# Nanobody variants against Streptomyces DsbA

The target was the disulfide bond formation protein DsbA from Streptomyces.

Target sequence: MNDSSTARPAPVVLEVWCDLQCPDCRDALADLRALRARYGDRLEPRLRHFPLEKNKHAFAAAQAAEEAAEQGAAWPYVEAVLGRVEELNRGGEDFLVSVARELGLDAEEFDTALIDGRHILIVDADQAEGKAIGVTGTPTYVIGGERLDGGKSQEGLRGRIEEIADRLLAERA

Starting nanobody, numbered sequentially and not by an antibody scheme: DVQLQESGGGLVQAGGSLRLSCAASGSISGFEILGWWRQAPGKEREFVARIINQGNIKLADSVKGRFTISIDSAENTLALQMNRLKPEDTAVYYCFAANFGSYWGQGTQVTVSS

All structures here, and all verdicts on whether binding rose, fell or held, were computed rather than measured.

1. The K58R/N99G candidate was predicted to be a worse binder than the reference, meaning the best design so far, here the starting nanobody. In CDR2, R58 kept lysine's hydrogen bond to the backbone of target L105. In CDR3, G99 only grazed the target, as asparagine had, but contacts shifted elsewhere. Binder G101 gained a hydrogen bond to target E79, while binder E32 and F100 lost theirs to target A74 and R33. Glycine's flexibility may have unsettled the loop.

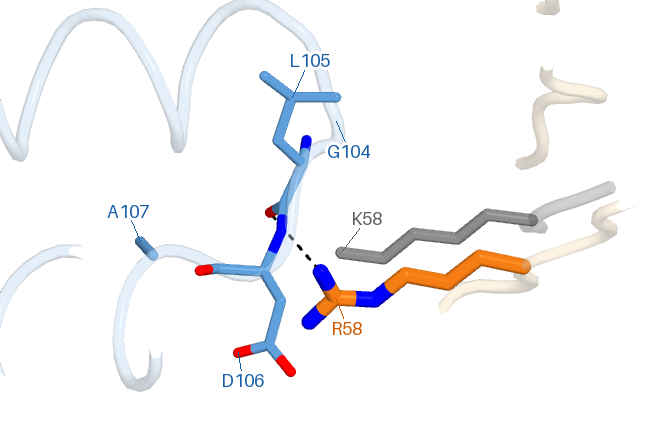
K58R beside target G104, L105 and D106, with the old side chain in gray, the new one in orange and target residues in blue. In every panel, a dashed line is a polar contact in that particular model; the text follows the consensus of the predictions, so the two can differ.

2. Our calculations indicated that N99M/F100S strongly disfavored complex formation. In the reference, binder F100 lay against target L32, R36, P45 and W75, a largely nonpolar surface that serine is too small to cover. Losing the ring is a plausible cause, but the candidate could not be placed reliably on the target, and methionine may have contributed.

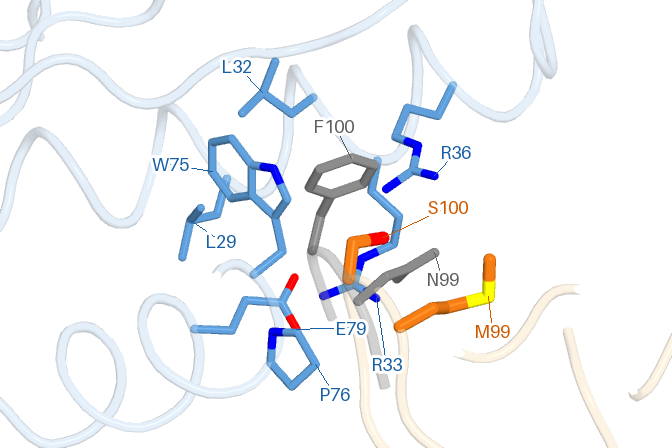
N99M/F100S with target L32, R33, R36 and W75.

3. Judged against the reference, F100Y/S102Q conferred improved predicted binding. Y100 preserved the contacts of the phenylalanine ring. Further along CDR3, Q102 kept serine's hydrogen bond to target E79 and also rested against that residue. Glutamine's longer reach may explain the gain, although the edits were not tested separately. Both were carried forward.

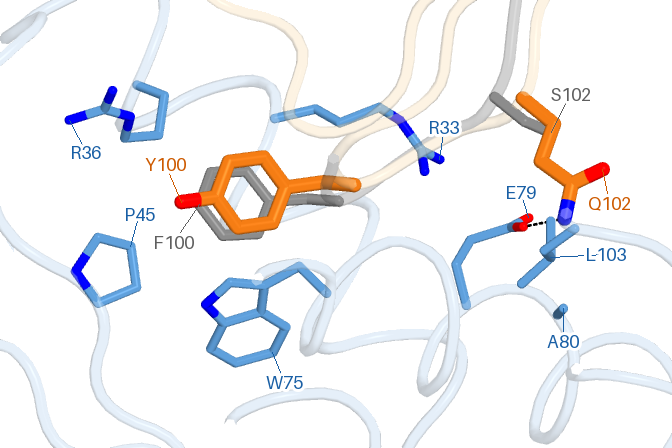
F100Y/S102Q with target R33, R36, P45, W75 and E79.

4. The R50F/Q102A candidate was predicted to engage the target far less strongly than the reference did. R50 in CDR2 had hydrogen-bonded to the backbone of target G104, and binder Q102 to target E79. Neither new side chain can make such a bond, which may account for the drop, but there was no trustworthy model of the complex to inspect.

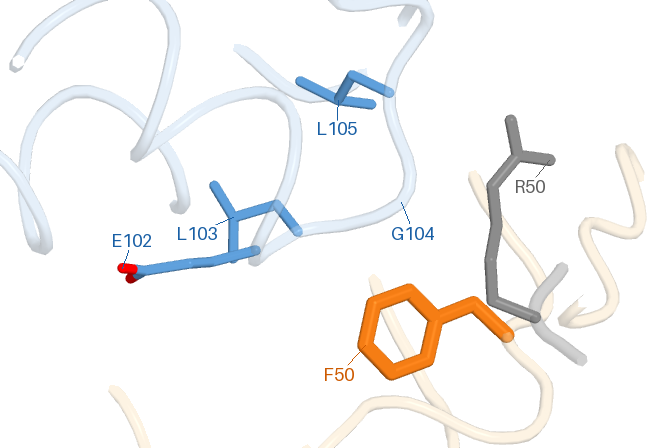
R50F with target E102, L103, G104 and L105.

5. In the calculations, N99D/Y100F looked like a better binder than the reference. The restored F100 kept tyrosine's contacts and added packing against target R33. D99 touched the target only lightly, but it brought a negative charge near target R36, a plausible attraction. The gain came even though binder E32 lost its contact with target A73 and its hydrogen bond to target A74. This candidate became the reference.

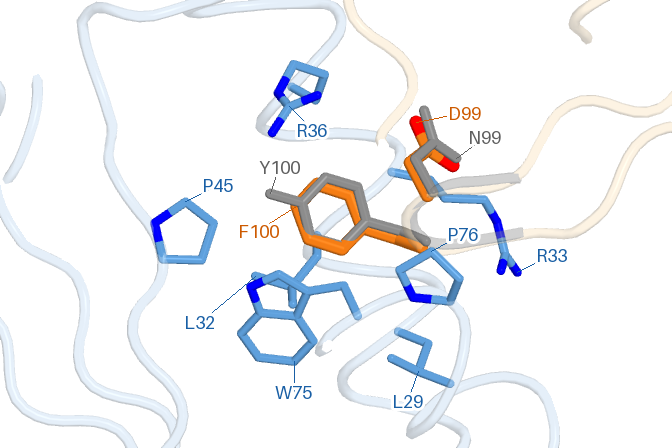
N99D/Y100F with target L32, R33, R36, P45 and W75.

6. Our calculations indicated that R50Q/F100R weighed heavily against complex formation. Q50 lay against target G104 without arginine's hydrogen bond. R100 gave up the ring's packing with target L32 and P45 and put a positive charge close to target R36, where repulsion would be expected. Binder Q102 also lost its bond to target E79. Either edit could have been costly.

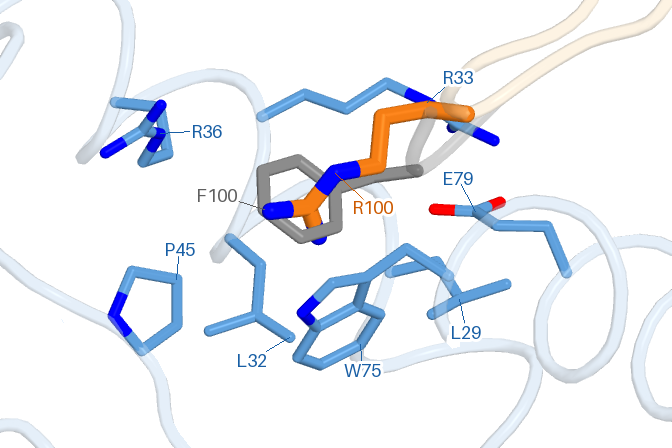
F100R with target L32, R33, R36, W75 and E79.

7. Relative to the reference, I33L/D99L greatly diminished predicted binding. In CDR1, L33 still met target P76 and L103 but no longer reached A73. L99 gained contact with target W75 while removing the negative charge near R36. The hydrogen bond to target E79 passed from binder Q102 to the backbone of binder G101, suggesting that CDR3 had settled differently.

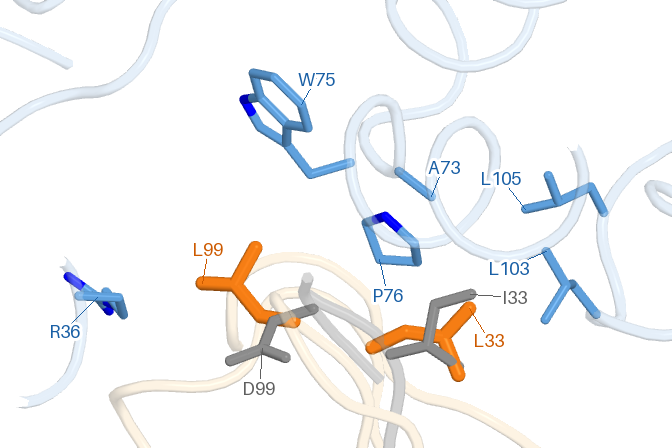
I33L/D99L with target R36, A73, W75, P76 and L103.

8. As modelled, A98V/D99E engaged the target much less strongly than the reference did. V98 sat against target P76 as alanine had, and E99 kept the negative charge but only brushed target R36. Binder F100 lost contact with target P45, and the bond to target E79 again moved from binder Q102 to G101. Both edits add bulk, which this stretch of CDR3 may accommodate poorly.

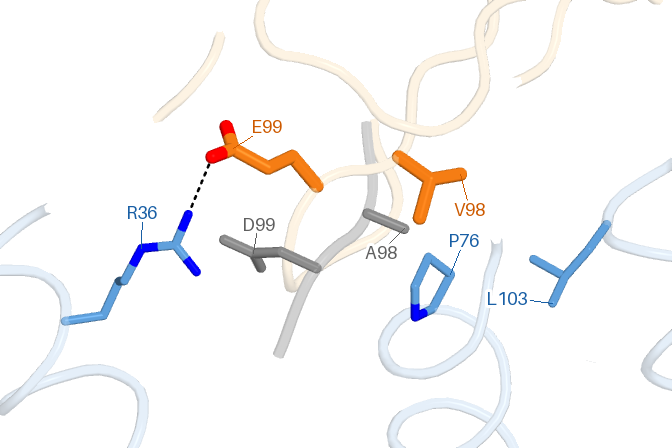
A98V/D99E with target R36, P76 and L103.

9. The G30F/E32Q candidate came out of the calculations looking like a better binder than the reference. Where glycine had only skimmed target R36, F30 made a backbone hydrogen bond to it and packed against both R36 and G40. Q32 retained glutamate's contacts with target W75 and P76, and recovered contact with A73 and hydrogen bonds to the A74 and W75 backbones. Either CDR1 edit could have helped, and both were carried forward.

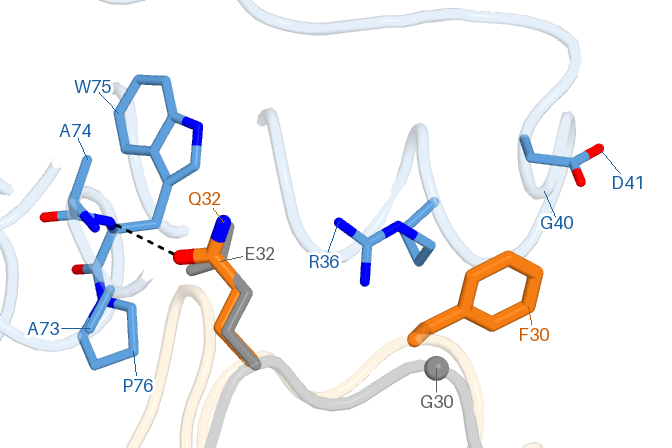
G30F/E32Q with target R36, G40, A73, A74, W75 and P76.

10. Our calculations indicated that I52Q/G101A disfavored complex formation. In CDR2, Q52 traded isoleucine's packing against target G72 for hydrogen bonds to the backbones of Q71 and G72. A101 gained contact with target R33. Meanwhile, binder N53 lost its bond to target G72, and binder F30 its bond to target R36. The new polar contacts perhaps did not repay those losses and the cost of stripping water from glutamine.

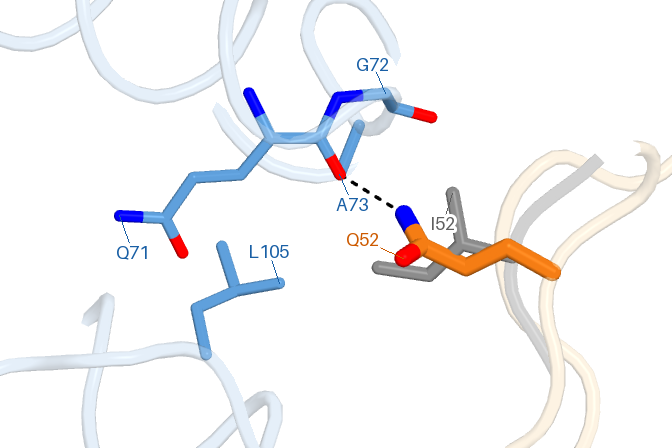
I52Q with target Q71, G72, A73 and L105.

11. Judged against the reference, R50H/F96L left predicted binding about the same and was not kept. H50 preserved the hydrogen bond to the backbone of target G104 and added one to that of L103. In CDR3, L96 lost phenylalanine's packing against target L103, while binder W37 and K58 gained bonds to the nearby target backbone. The gains and the loss may have cancelled, or each may have mattered little.

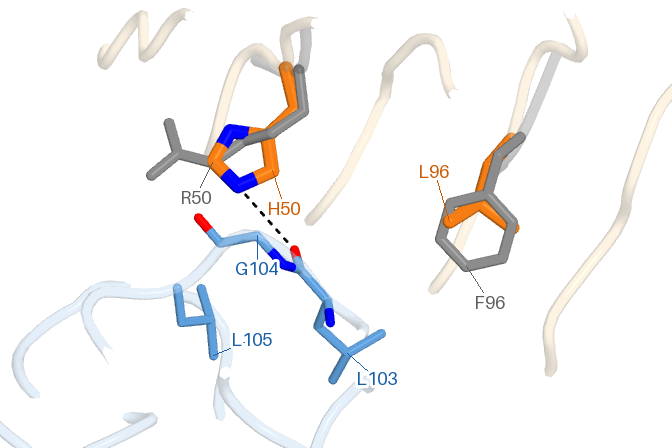
R50H/F96L with target L103, G104 and L105.

12. The F30L/N53S candidate was predicted to engage the target about as strongly as the reference did. L30 reproduced phenylalanine's contacts and also reached target D41, while S53 kept asparagine's hydrogen bond to the backbone of target G72. Each replacement seemed able to do its predecessor's job. Binder I52 picked up contacts with target Q71 and L105, but with no clear overall gain the reference stayed.

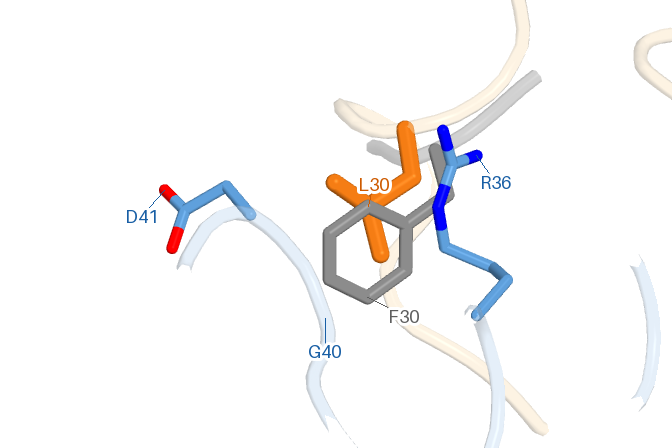
F30L with target R36, G40 and D41.

13. In the models, A98G/G101A looked like neither a better nor a worse binder than the reference, which was retained. Removing the methyl group at binder position 98 loosened contact with target P76, and adding one at 101 created contact with target R33. Binder F30 lost its hydrogen bond to target R36 as binder W37 gained one to target E102. These small exchanges may have balanced out.

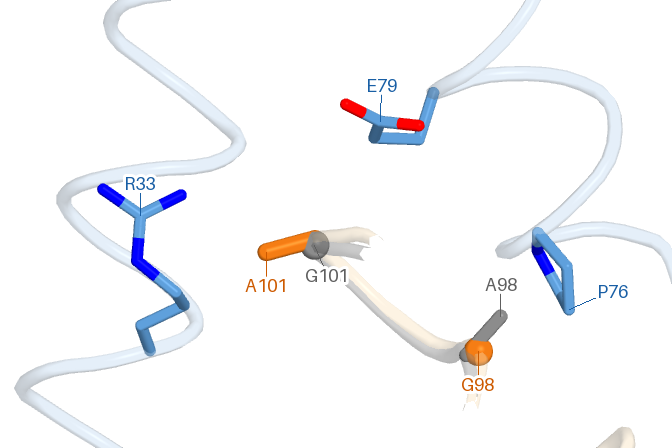
A98G/G101A with target R33, P76 and E79.

14. Our calculations indicated that F30D/G101A was roughly neutral toward complex formation, and it was set aside. D30 kept the backbone hydrogen bond and packing with target R36 but lost contact with G40, while A101 again met target R33. An aromatic ring thus seemed unnecessary at binder position 30, where aspartate's attraction to arginine may have made up for its smaller surface.

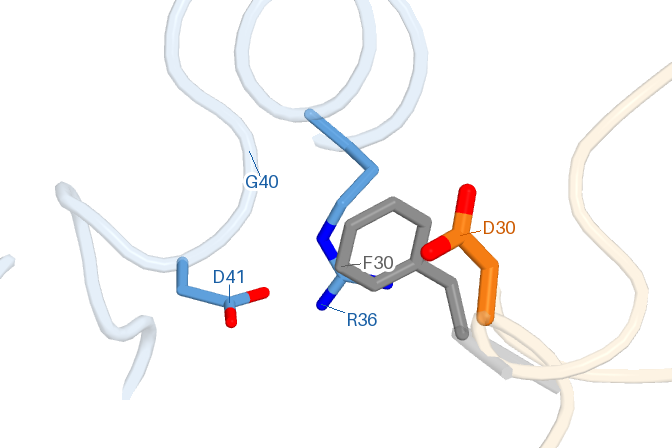
F30D with target R36, G40 and D41.

15. Compared with the reference, F30S/R50Y sharply diminished predicted binding. S30 retained only a glancing contact with target R36. Y50 lay against target L103 and G104 but lacked arginine's hydrogen bond. The binder's framework residues W37 and F47 lost their contacts with those same residues, and binder N53 lost its bond to target G72. The bulky ring may have displaced its neighbours, though the looser CDR1 contact could share the blame.

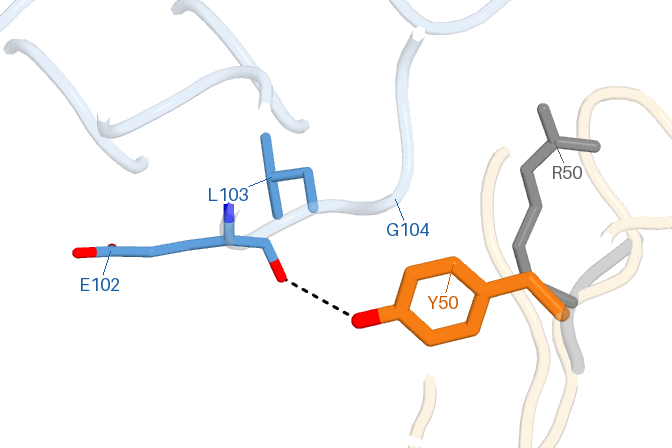
R50Y with target E102, L103 and G104.

16. The F100Y/G101A candidate was computed to engage the target about as strongly as the reference, and did not replace it. Y100 still covered target L32, R33, R36 and W75, though no longer P45, and A101 made as little contact as glycine had. Binder F30 lost its bond to target R36. The two rings appeared broadly interchangeable, which points toward S102Q and N99D as the useful edits in candidates 3 and 5 without proving it.

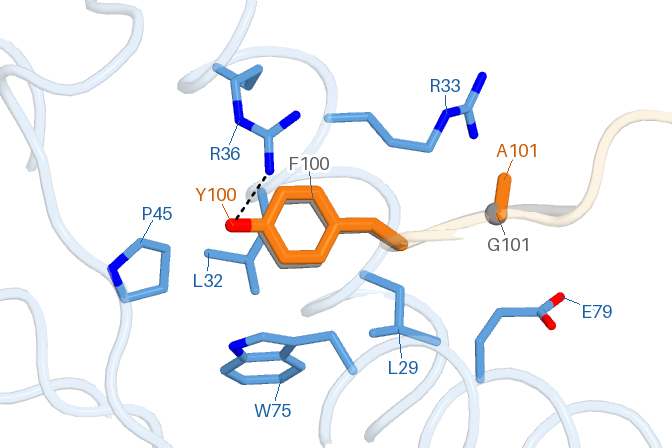
F100Y/G101A with target L32, R33, R36, P45 and W75.

17. By prediction, Q32E/G101A looked like no better or worse a binder than the reference, and was not adopted. E32 made the same contacts as glutamine with target A73 through P76. A101 leaned on target R33, while binder F100 lost its backbone hydrogen bond to that residue. The tolerance for glutamate hints that G30F mattered more in candidate 9, although the accompanying G101A blurs the comparison.

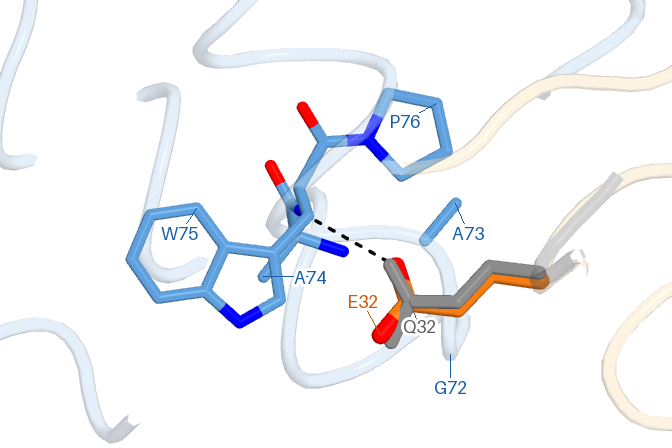
Q32E with target A73, A74, W75 and P76.

The best design overall was candidate 9, which carried G30F/E32Q/N99D/S102Q relative to the start and was predicted to bind far better than it. Its interface was modelled with confidence. In that final model, binder D99 formed a salt bridge with target R36, a closer interaction than the light touch seen when the edit first appeared.

Final sequence: DVQLQESGGGLVQAGGSLRLSCAASGSISFFQILGWWRQAPGKEREFVARIINQGNIKLADSVKGRFTISIDSAENTLALQMNRLKPEDTAVYYCFAADFGQYWGQGTQVTVSS

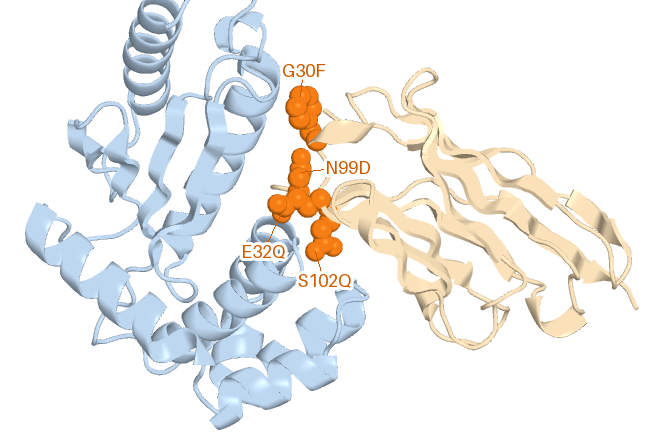
The final complex, with the target in pale blue, the binder in pale orange and the G30F/E32Q/N99D/S102Q side chains as orange spheres.

Because every candidate combined two edits, the lessons for single positions are inferences. In CDR3, the predictions favored phenylalanine or tyrosine at 100, lying against target L32, R36 and W75. Around that ring they favored a small residue at 98 facing target P76, aspartate at 99 near target R36, and glutamine at 102 bonding to target E79. Alanine at binder position 101 was usually tolerated but brought no evident gain.

In CDR1, they favored a side chain at 30 that packs against target R36, with phenylalanine, leucine and aspartate all serving. Glutamine or glutamate at binder position 32 bonded to the backbone of target A74 and W75, and isoleucine at 33 spanned target A73, P76 and L103. In CDR2, they favored isoleucine at 52 and hydrogen-bond donors for the target's loop backbones: arginine or histidine at 50 for target G104, and asparagine or serine at 53 for target G72. Binder W37, F47 and K58 completed the contact with target L103 through L105.

The predictions argued against serine or arginine at binder position 100, glycine or longer side chains at 99, extra bulk at 98, and glutamine at 52. They also warned against phenylalanine, tyrosine or glutamine at 50, since every candidate carrying one of these was expected to bind far more weakly.